# Substitutions in a minibinder against Polyangium acyl-CoA thioesterase

The target is acyl-CoA thioesterase from Polyangium.

Target sequence: MHEVALSSDRFDKPTGRSSTTFAPPPPPAAARFSVCQEIAVLWGDIDALGHVNNTRYFGWLEETRLVYLRMIGVDLSTGASQTPVLASTSVDFLRPVFWPDSVRVEGKTTRLGRTSLTMDYRVTSVGQQAVVATGSAVVVLLAPNTGRPVPIPDLIRDAIRRLDPDARDTL

Starting binder sequence: MRDYTEYLNNPRKMEFFHRFVRRHGDEVQIKALRIVKEENGGKPIPPKEYRKQALEAFVELMKKLDPEFDKEFEKELKK

The predicted pose of the binder on its target:
Amino acid sequence: MHEVALSSDRFDKPTGRSSTTFAPPPPPAAARFSVCQEIAVLWGDIDALGHVNNTRYFGWLEETRLVYLRMIGVDLSTGASQTPVLASTSVDFLRPVFWPDSVRVEGKTTRLGRTSLTMDYRVTSVGQQAVVATGSAVVVLLAPNTGRPVPIPDLIRDAIRRLDPDARDTL
Amino acid sequence: MRDYTEYLNNPRKMEFFHRFVRRHGDEVQIKALRIVKEENGGKPIPPKEYRKQALEAFVELMKKLDPEFDKEFEKELKK
């Protein structure tokens, strides 16, 4: 099996990027996402301002993230030998969302490290046919007994490489 | 049926539906969205029409499920 990360990025310059590097990469012509969930916007999601409360977006990301983690073989059951923990997450809010509506939440791994991975998200309103938010999350695998990060198992790492071959492998 | 566009842009009129959503839970909302998808048979729905059709489906479901809905909706229309 040739699951070695012979991605096109092997010709990239060595890492060591500093905060003084200001040339943003061009956006991809078409983003590919490996997980997608369609979620109903519920009236209870609407705040006093008449649109979806900003905190609700994190729940949409979480639902999609859990599906993704199962797809790559992370055991989410009680008693699992490692526990995924959300180390950080963010959402950029681009357009308000109103009721009634549905949203499509798409996700993928963009960085695959030794004990962690970074996911990016795109949230699209079905009713607006437009991207309404983007998001990011860093997930770390911990040993439940010690609370320390553990390496991502090879089977899970290989699954991520198959689903998201463009992810930067920083191992 | 009235043009629900004015309802979608009026928080006071939309608050009327909140009372019935609270009474009947999330399932009616999800069902309304499913009906819109099924009735369009895979055809795209113009963006301006999606929320309107979803509200129409919600109203039709509520008329069947809640015997007081029609009376209260008529009162709201007269405001």
């Amino acid at each position: 099996m040739h699951e070695v990360a012979l991605s096109s990025d092997r010709f990239d310059k060595p890492t060591g990027r500093s905060s003084t590097t200001f040339a943003p990469p061009p956006p991809p012509a078409a983003a590919r996402f490996s997980v997608c969930q369609e979620i109903a916007v519920l009236w209870g999601d609407i705040d006093a301002l008449g649109h979806v409360n900003n905190t609700r977006y994190f729940g949409w990301l979480e639902e999609t993230r859990l599906v993704y983690l199962r797809m790559i073989g992370v055991d989410l059951s009680t008693g699992a030998s490692q526990t995924p923990v959300l180390a950080s997450t963010s959402v950029d809010f681009l357009r308000p969302v109103f009721w009634p509506d549905s949203v499509r939440v798409e996700g993928k791994t963009t960085r695959l490290g030794r004990t962690s991975l970074t996911m990016d998200y795109r949230v699209t309103s079905v009713g607006q046919q437009a991207v309404v938010a983007t998001g990011s999350a860093v997930v770390v695998l911990l040993a439940p007994n010690t609370g320390r990060p553990v390496p991502i198992p090879d089977l899970i790492r290989d699954a991520i490489r198959r689903l998201d071959p463009d992810a930067r492998d920083t191992l | 049926m009235r043009d629900y566009t004015e309802y979608l842009n009026n928080p006071r009129k939309m608050e009327f539906f909140h009372r019935f959503v609270r009474r009947h839970g999330d399932e009616v909302q999800i069902k309304a969205l499913r009906i819109v998808k099924e009735e369009n048979g895979g055809k795209p729905i113009p963006p301006k029409e999606y929320r309107k059709q979803a509200l129409e489906a919600f109203v039709e479901l509520m008329k069947k499920l809640d015997p007081e809905f029609d009376k209260e909706f008529e009162k709201e229309l007269k405001k």

All structures and binding outcomes here are computed predictions, not measurements.

## p.Arg51Asp

For p.Arg51Asp, the model expects binding to fall sharply. In the starting design, our first parent, Arg51 on helix 4 lies against target Phe98 and hydrogen-bonds to the backbone of target Trp99. The mutant has no reliable docked position. Aspartate is short and negatively charged, so it probably loses that reach and may be repelled by nearby target Asp101.

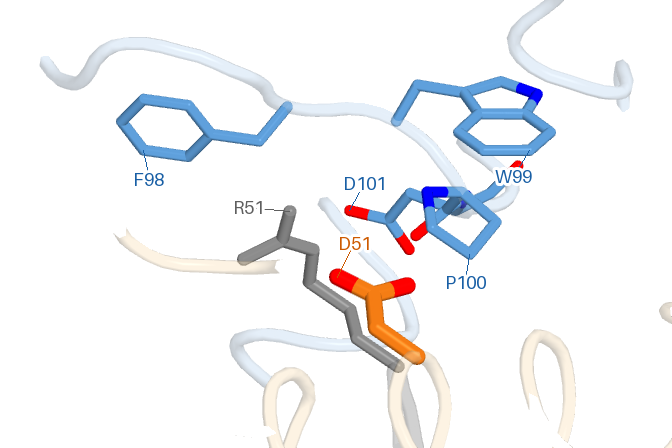
The p.Arg51Asp mutant on the parent's pose, with the old side chain gray, the new one orange, and target Phe98, Trp99, Pro100 and Asp101 blue. Each close-up shows one of several predicted models, with close polar atoms joined by dashes; only those that persist from model to model count as bonds in the text.

## p.Leu33Asn

In the prediction, p.Leu33Asn renders the binder less sticky toward the target. The parent's Leu33, on helix 3, rests against target Ala40 and Asp101. With asparagine there, the binder cannot be placed with confidence, which suggests that a polar amide is a poor stand-in for leucine's greasy surface. Leucine stays.

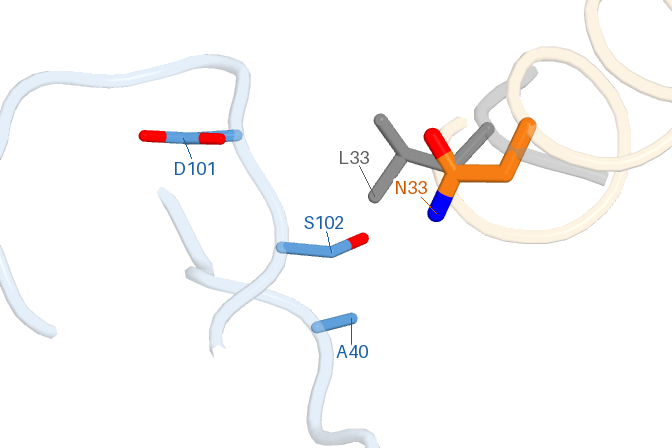
The p.Leu33Asn mutant on the parent's pose, beside target Ala40, Asp101 and Ser102.

## p.Lys37Val

All told, the p.Lys37Val mutant is predicted to bind the target far more weakly. Binder Lys37 reaches from helix 3 to form a salt bridge with target Glu38. Valine has neither the length nor the charge for this, and no trustworthy complex emerges. The charge pair likely helps hold the binder in place, and the parent keeps it.

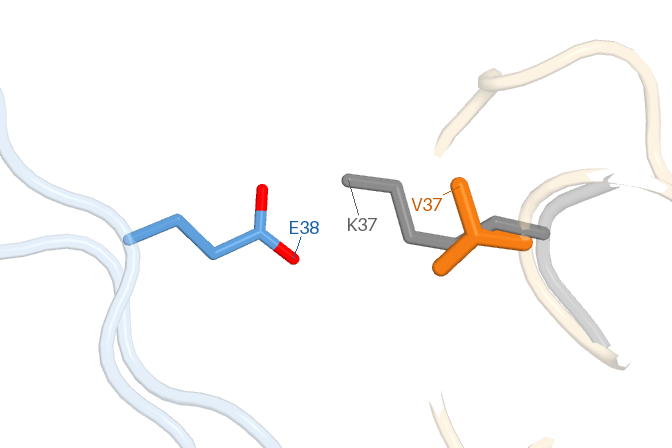
The p.Lys37Val mutant on the parent's pose, with target Glu38.

## p.His18Tyr

For p.His18Tyr, the model expects binding to hold about steady. On binder helix 2, His18 both touches and hydrogen-bonds to target Trp43. Tyrosine gives up the bond but lies against target Trp43 and Trp99, so broader aromatic contact may offset the loss. The substitution is not carried forward.

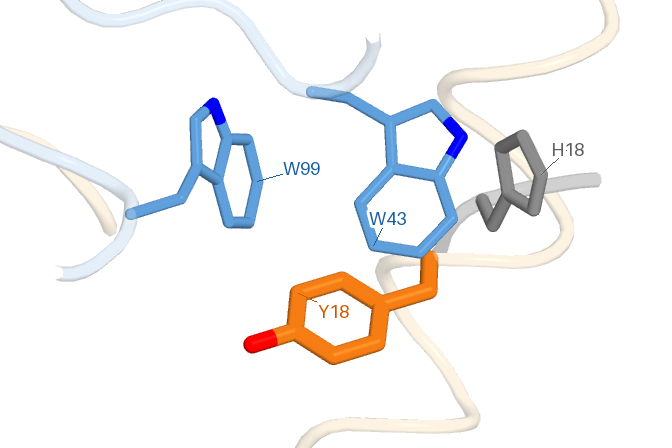
The p.His18Tyr substitution beside target Trp43 and Trp99.

## p.Leu8Met/p.His18Tyr/p.Tyr50Arg

As modelled, p.Leu8Met/p.His18Tyr/p.Tyr50Arg makes the binder much less sticky. In the parent, Leu8 on helix 1 only grazes target Trp99 and Pro100. Tyr50 on helix 4 does more, nestling against target Asp101, Val126 and Gly127 and hydrogen-bonding to Ser102.

The mutant's placement is uncertain, and it is dropped. Since p.His18Tyr alone is roughly neutral, losing the Tyr50 ring is a plausible cause, though this mutant cannot isolate it.

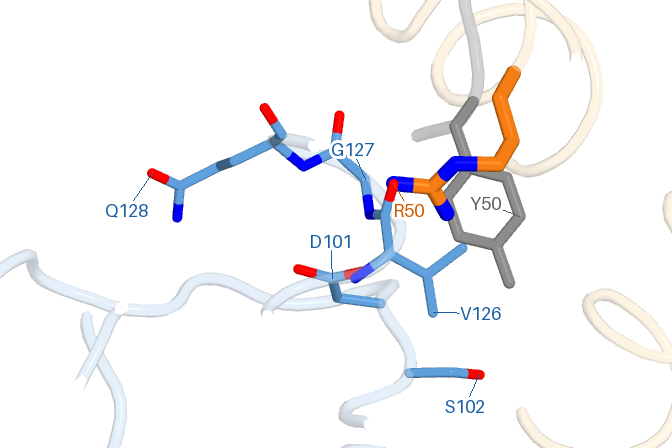
The p.Tyr50Arg substitution on the parent's pose, among target Asp101, Ser102, Val126, Gly127 and Gln128.

## p.Asp26Phe

Overall, the p.Asp26Phe mutant is expected to bind far more weakly. Asp26, early in binder helix 3, sits against target Leu42. Phenylalanine might seem a natural partner for leucine, yet the model finds no convincing way to dock the mutant. The ring may be too bulky for this spot, and aspartate remains.

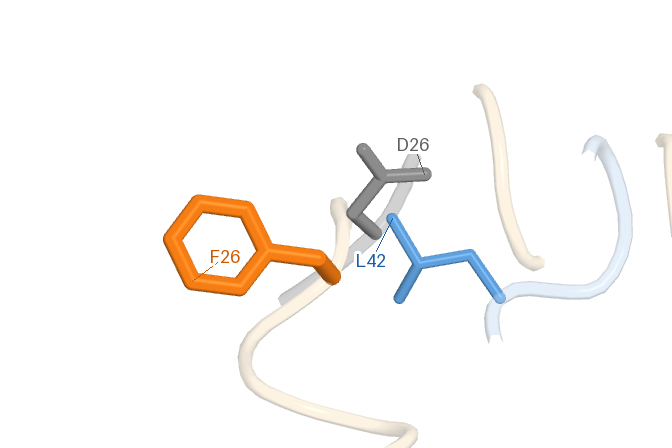
The p.Asp26Phe substitution next to target Leu42.

## p.Ala54Gln

With p.Ala54Gln, predicted binding falls. Ala54 on binder helix 4 meets target Pro100 with only a methyl group for a side chain. The mutant has no dependable binding geometry, perhaps because glutamine needs more room than this close approach allows. The parent is unchanged.

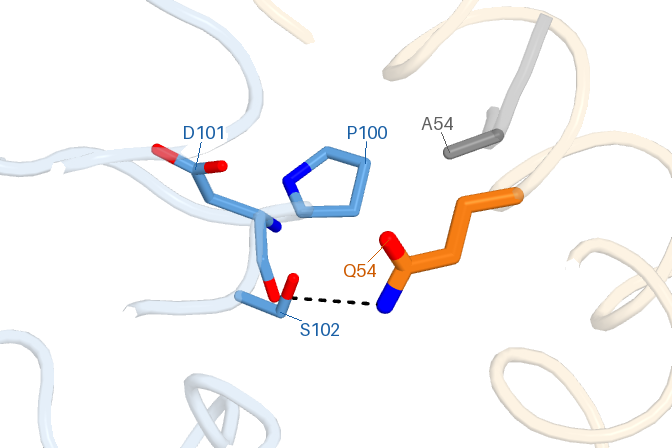
The p.Ala54Gln substitution near target Pro100, Asp101 and Ser102.

## p.Ile30Trp

By the model's estimate, p.Ile30Trp leaves the binder far less sticky. Ile30 on binder helix 3 just brushes target Ala40 and Leu42, but light contact need not mean spare room. With tryptophan the complex is poorly defined, possibly because the large ring crowds the surfaces apart. Isoleucine is retained.

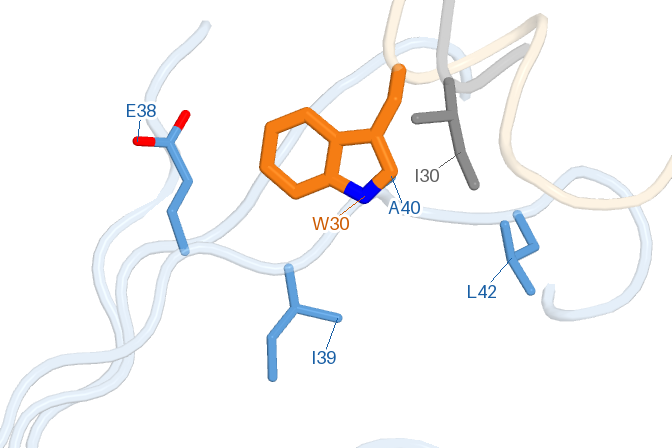
The p.Ile30Trp substitution with target Glu38, Ile39, Ala40 and Leu42.

## p.Arg51Met

On balance, the p.Arg51Met mutant is predicted to bind more strongly. Methionine trades arginine's contacts with target Phe98 and the Trp99 backbone for a seat against target Pro100, which binder Leu55 now touches too. Elsewhere, binder Met14 leaves target Trp99, binder Pro47 leaves target Gln129, and binder Tyr50 loses a hydrogen bond to target Ser102.

Nonpolar contact around the proline may outweigh these losses. Unlike aspartate, methionine keeps a long side chain and adds no negative charge. This mutant becomes the parent.

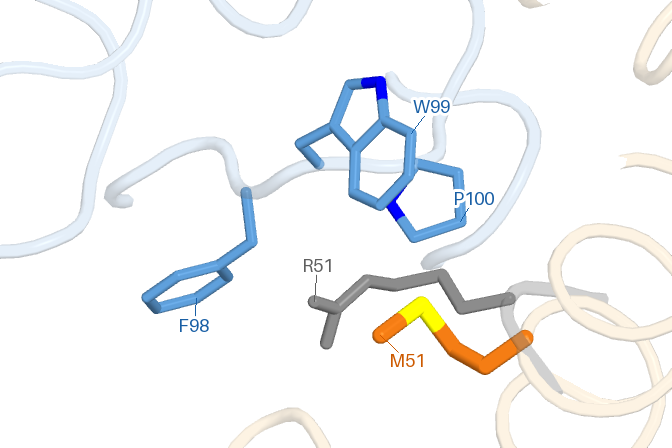
The p.Arg51Met substitution beside target Phe98, Trp99 and Pro100.

## p.Glu39Arg

For p.Glu39Arg, the model expects binding to rise. Neither side chain at this helix 3 position makes lasting contact with the target. Binder Pro44 gains contact with target Gln129, while binder Ile30 slips off target Leu42. A more positive binder might suit a site bearing target Glu38 and Asp101, but the contacts offer no clear explanation. Arg39 joins Met51 in the parent.

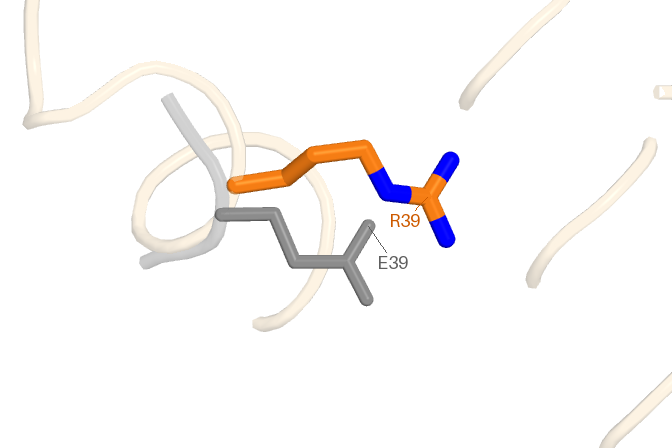
The p.Glu39Arg substitution, with no target residue close enough to draw.

## p.Met14Arg/p.Met51Arg/p.Phe69Leu

In the prediction, p.Met14Arg/p.Met51Arg/p.Phe69Leu renders the binder stickier. Arg14 on binder helix 2 leans on target Trp43, as methionine does, and binder Leu8 now reaches that ring too. The restored Arg51 exchanges contact with target Pro100 for its old hydrogen bond to the Trp99 backbone. Binder position 69, on helix 5, has no consistent target contact either way.

No single substitution can take the credit, so this does not show that arginine beats methionine at position 51. All three pass into the parent.

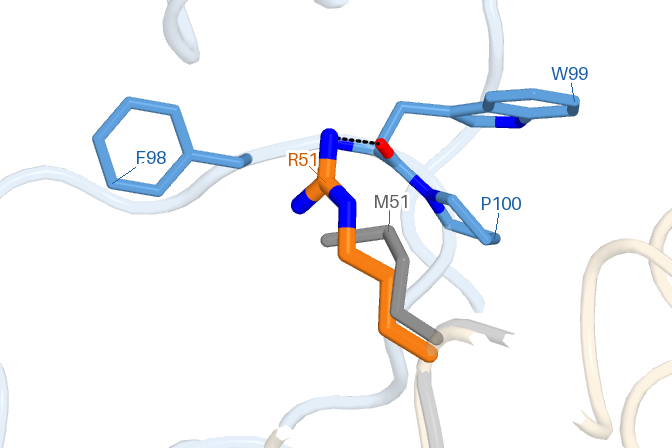
The p.Met51Arg substitution with target Phe98, Trp99 and Pro100.

## p.Asp26Arg/p.Leu33His/p.Arg34Lys

All told, the p.Asp26Arg/p.Leu33His/p.Arg34Lys mutant is computed to bind far more weakly. All three positions lie on binder helix 3, where Asp26 meets target Leu42, Leu33 meets target Ala40 and Asp101, and Arg34 has no regular partner on the target. The mutant cannot be docked reliably and is set aside. The two contact positions are the likelier culprits, but their effects cannot be separated here.

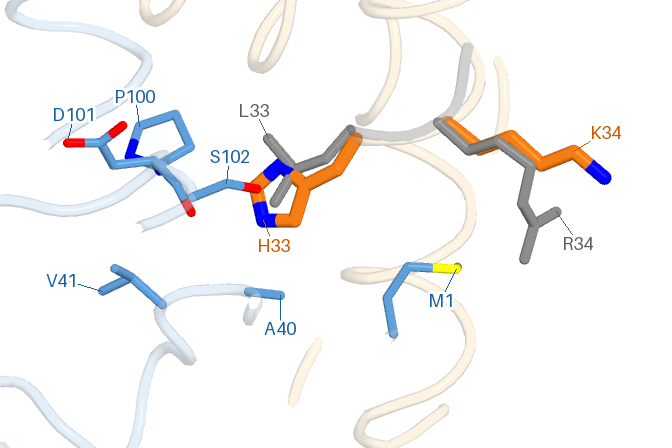
The p.Leu33His/p.Arg34Lys substitutions on the parent's pose, near target residues including Ala40, Val41, Pro100 and Asp101.

## p.Asn10Glu

For p.Asn10Glu, the model expects binding to drop steeply. Neither residue in this binder loop holds onto the target, yet the binder shifts position. Its His18 loses the hydrogen bond to target Trp43, and its Val21 moves from that tryptophan to target Trp99. Binder Phe17 also meets Trp99, and binder Gln29 gains a hydrogen bond to the backbone of target Val41.

Reduced contact with Trp43 may explain the drop, though why glutamate causes the shift is unclear. The parent keeps Asn10.

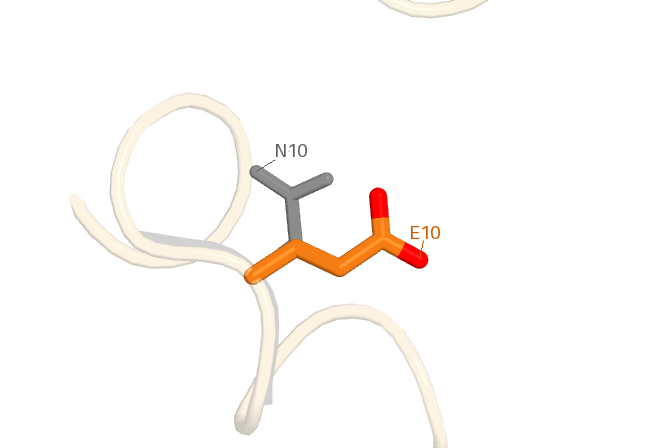
The p.Asn10Glu substitution, with the parent laid onto the mutant's pose and no target residue near enough to draw.

## p.Val28Pro

As modelled, p.Val28Pro makes the binder stickier toward the target. Neither valine nor proline steadily touches the target from this spot early in helix 3. Binder Phe17 gains contact with target Trp99, while binder Leu8 leaves target Trp43 and binder Arg51 loses its bond to the Trp99 backbone.

Proline often suits a helix's first turn and may stiffen it, although the contacts alone do not explain the gain. This mutant is the new parent.

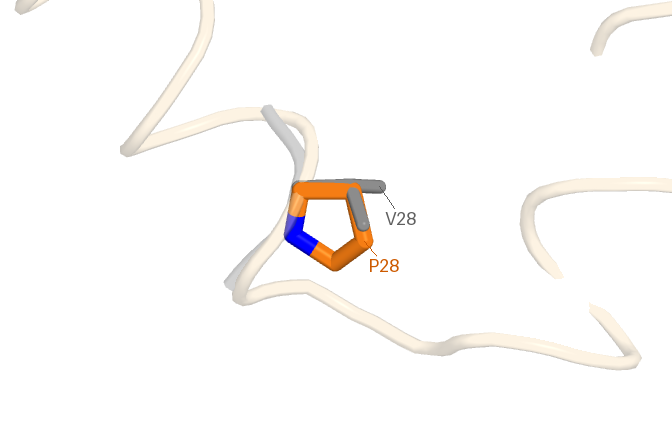
The p.Val28Pro substitution, with no target residue within drawing range.

## p.Leu33His

Overall, the p.Leu33His mutant is predicted to bind much more weakly. On binder helix 3, histidine stays against target Asp101, hydrogen-bonds to its backbone, and swaps target Ala40 for Pro100. Binder Arg51 also reaches Pro100, but binder Phe17, Tyr50 and Leu55 lose contact with target Trp99, Asp101 and Pro100, respectively.

As with asparagine, a polar residue seems unable to replace leucine's fit, even with an added hydrogen bond. The parent stands.

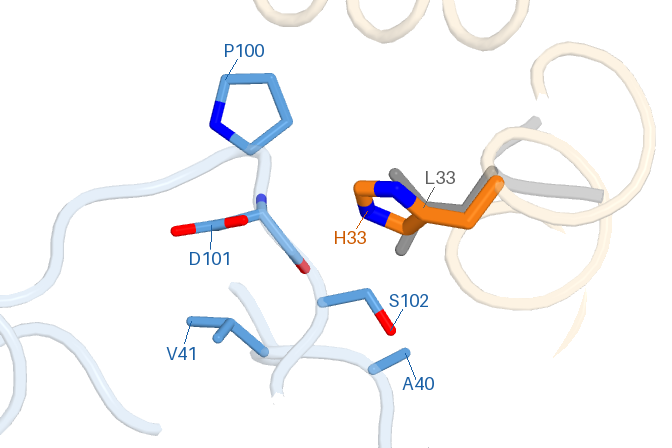
The p.Leu33His substitution among target Ala40, Val41, Pro100, Asp101 and Ser102.

## p.Tyr50Asn

With p.Tyr50Asn, predicted binding falls sharply. The parent's Tyr50, on helix 4, spans target Asp101, Val126 and Gly127 and hydrogen-bonds to the Ser102 backbone. Asparagine merely skims Gly127. Binder Arg51 regains its bond to the backbone of target Trp99, while binder Phe17 loses touch with that residue. Asparagine is probably too small to replace the ring, so tyrosine stays.

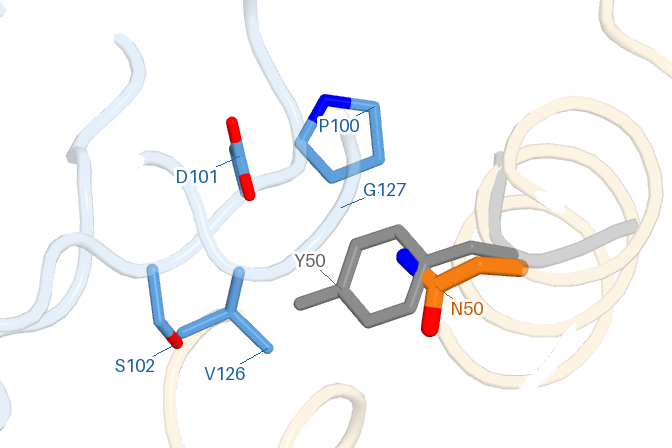
The p.Tyr50Asn substitution with target Pro100, Asp101, Ser102, Val126 and Gly127.

## The resulting design

The best design carries p.Met14Arg/p.Val28Pro/p.Glu39Arg/p.Phe69Leu, with position 51 back at its original arginine. It is predicted to bind far better than the starting design, and its interface is modelled with confidence.

Final binder sequence: MRDYTEYLNNPRKREFFHRFVRRHGDEPQIKALRIVKERNGGKPIPPKEYRKQALEAFVELMKKLDPELDKEFEKELKK

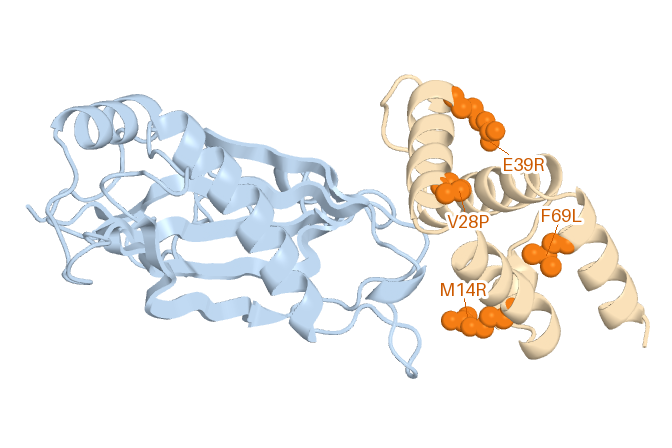
The whole final complex, with the target pale blue, the binder pale orange, and side chains that differ from the start as orange spheres.

## What this target wants from a binder

The predictions favor a binder that surrounds target Trp43 and Trp99. Binder Arg14, Phe17, His18 and Val21 cover the first, Leu8, Phe17 and Phe58 cover the second, and Gln29 hydrogen-bonds to both residues. Binder position 18 accepts histidine or tyrosine.

On binder helix 3, they favor compact Asp26 against target Leu42, nonpolar Leu33 against target Ala40 and Asp101, and positive Lys37 opposite target Glu38. On helix 4, they favor aromatic Tyr50 near target Val126 and small Ala54, alongside Leu55, against target Pro100. Position 51 suits a long side chain, either methionine or arginine. Binder Pro44, Ile45 and Pro47 extend the interface to target Gln128 and Gln129.

The predictions argue against bulky rings at binder positions 26 and 30, polar replacements at 33, valine at 37, a short residue at 50, glutamine at 54, and acidic residues at 10 and 51. Positions without direct contact deserve attention too, since Pro28 and Arg39 each improve predicted binding as single substitutions.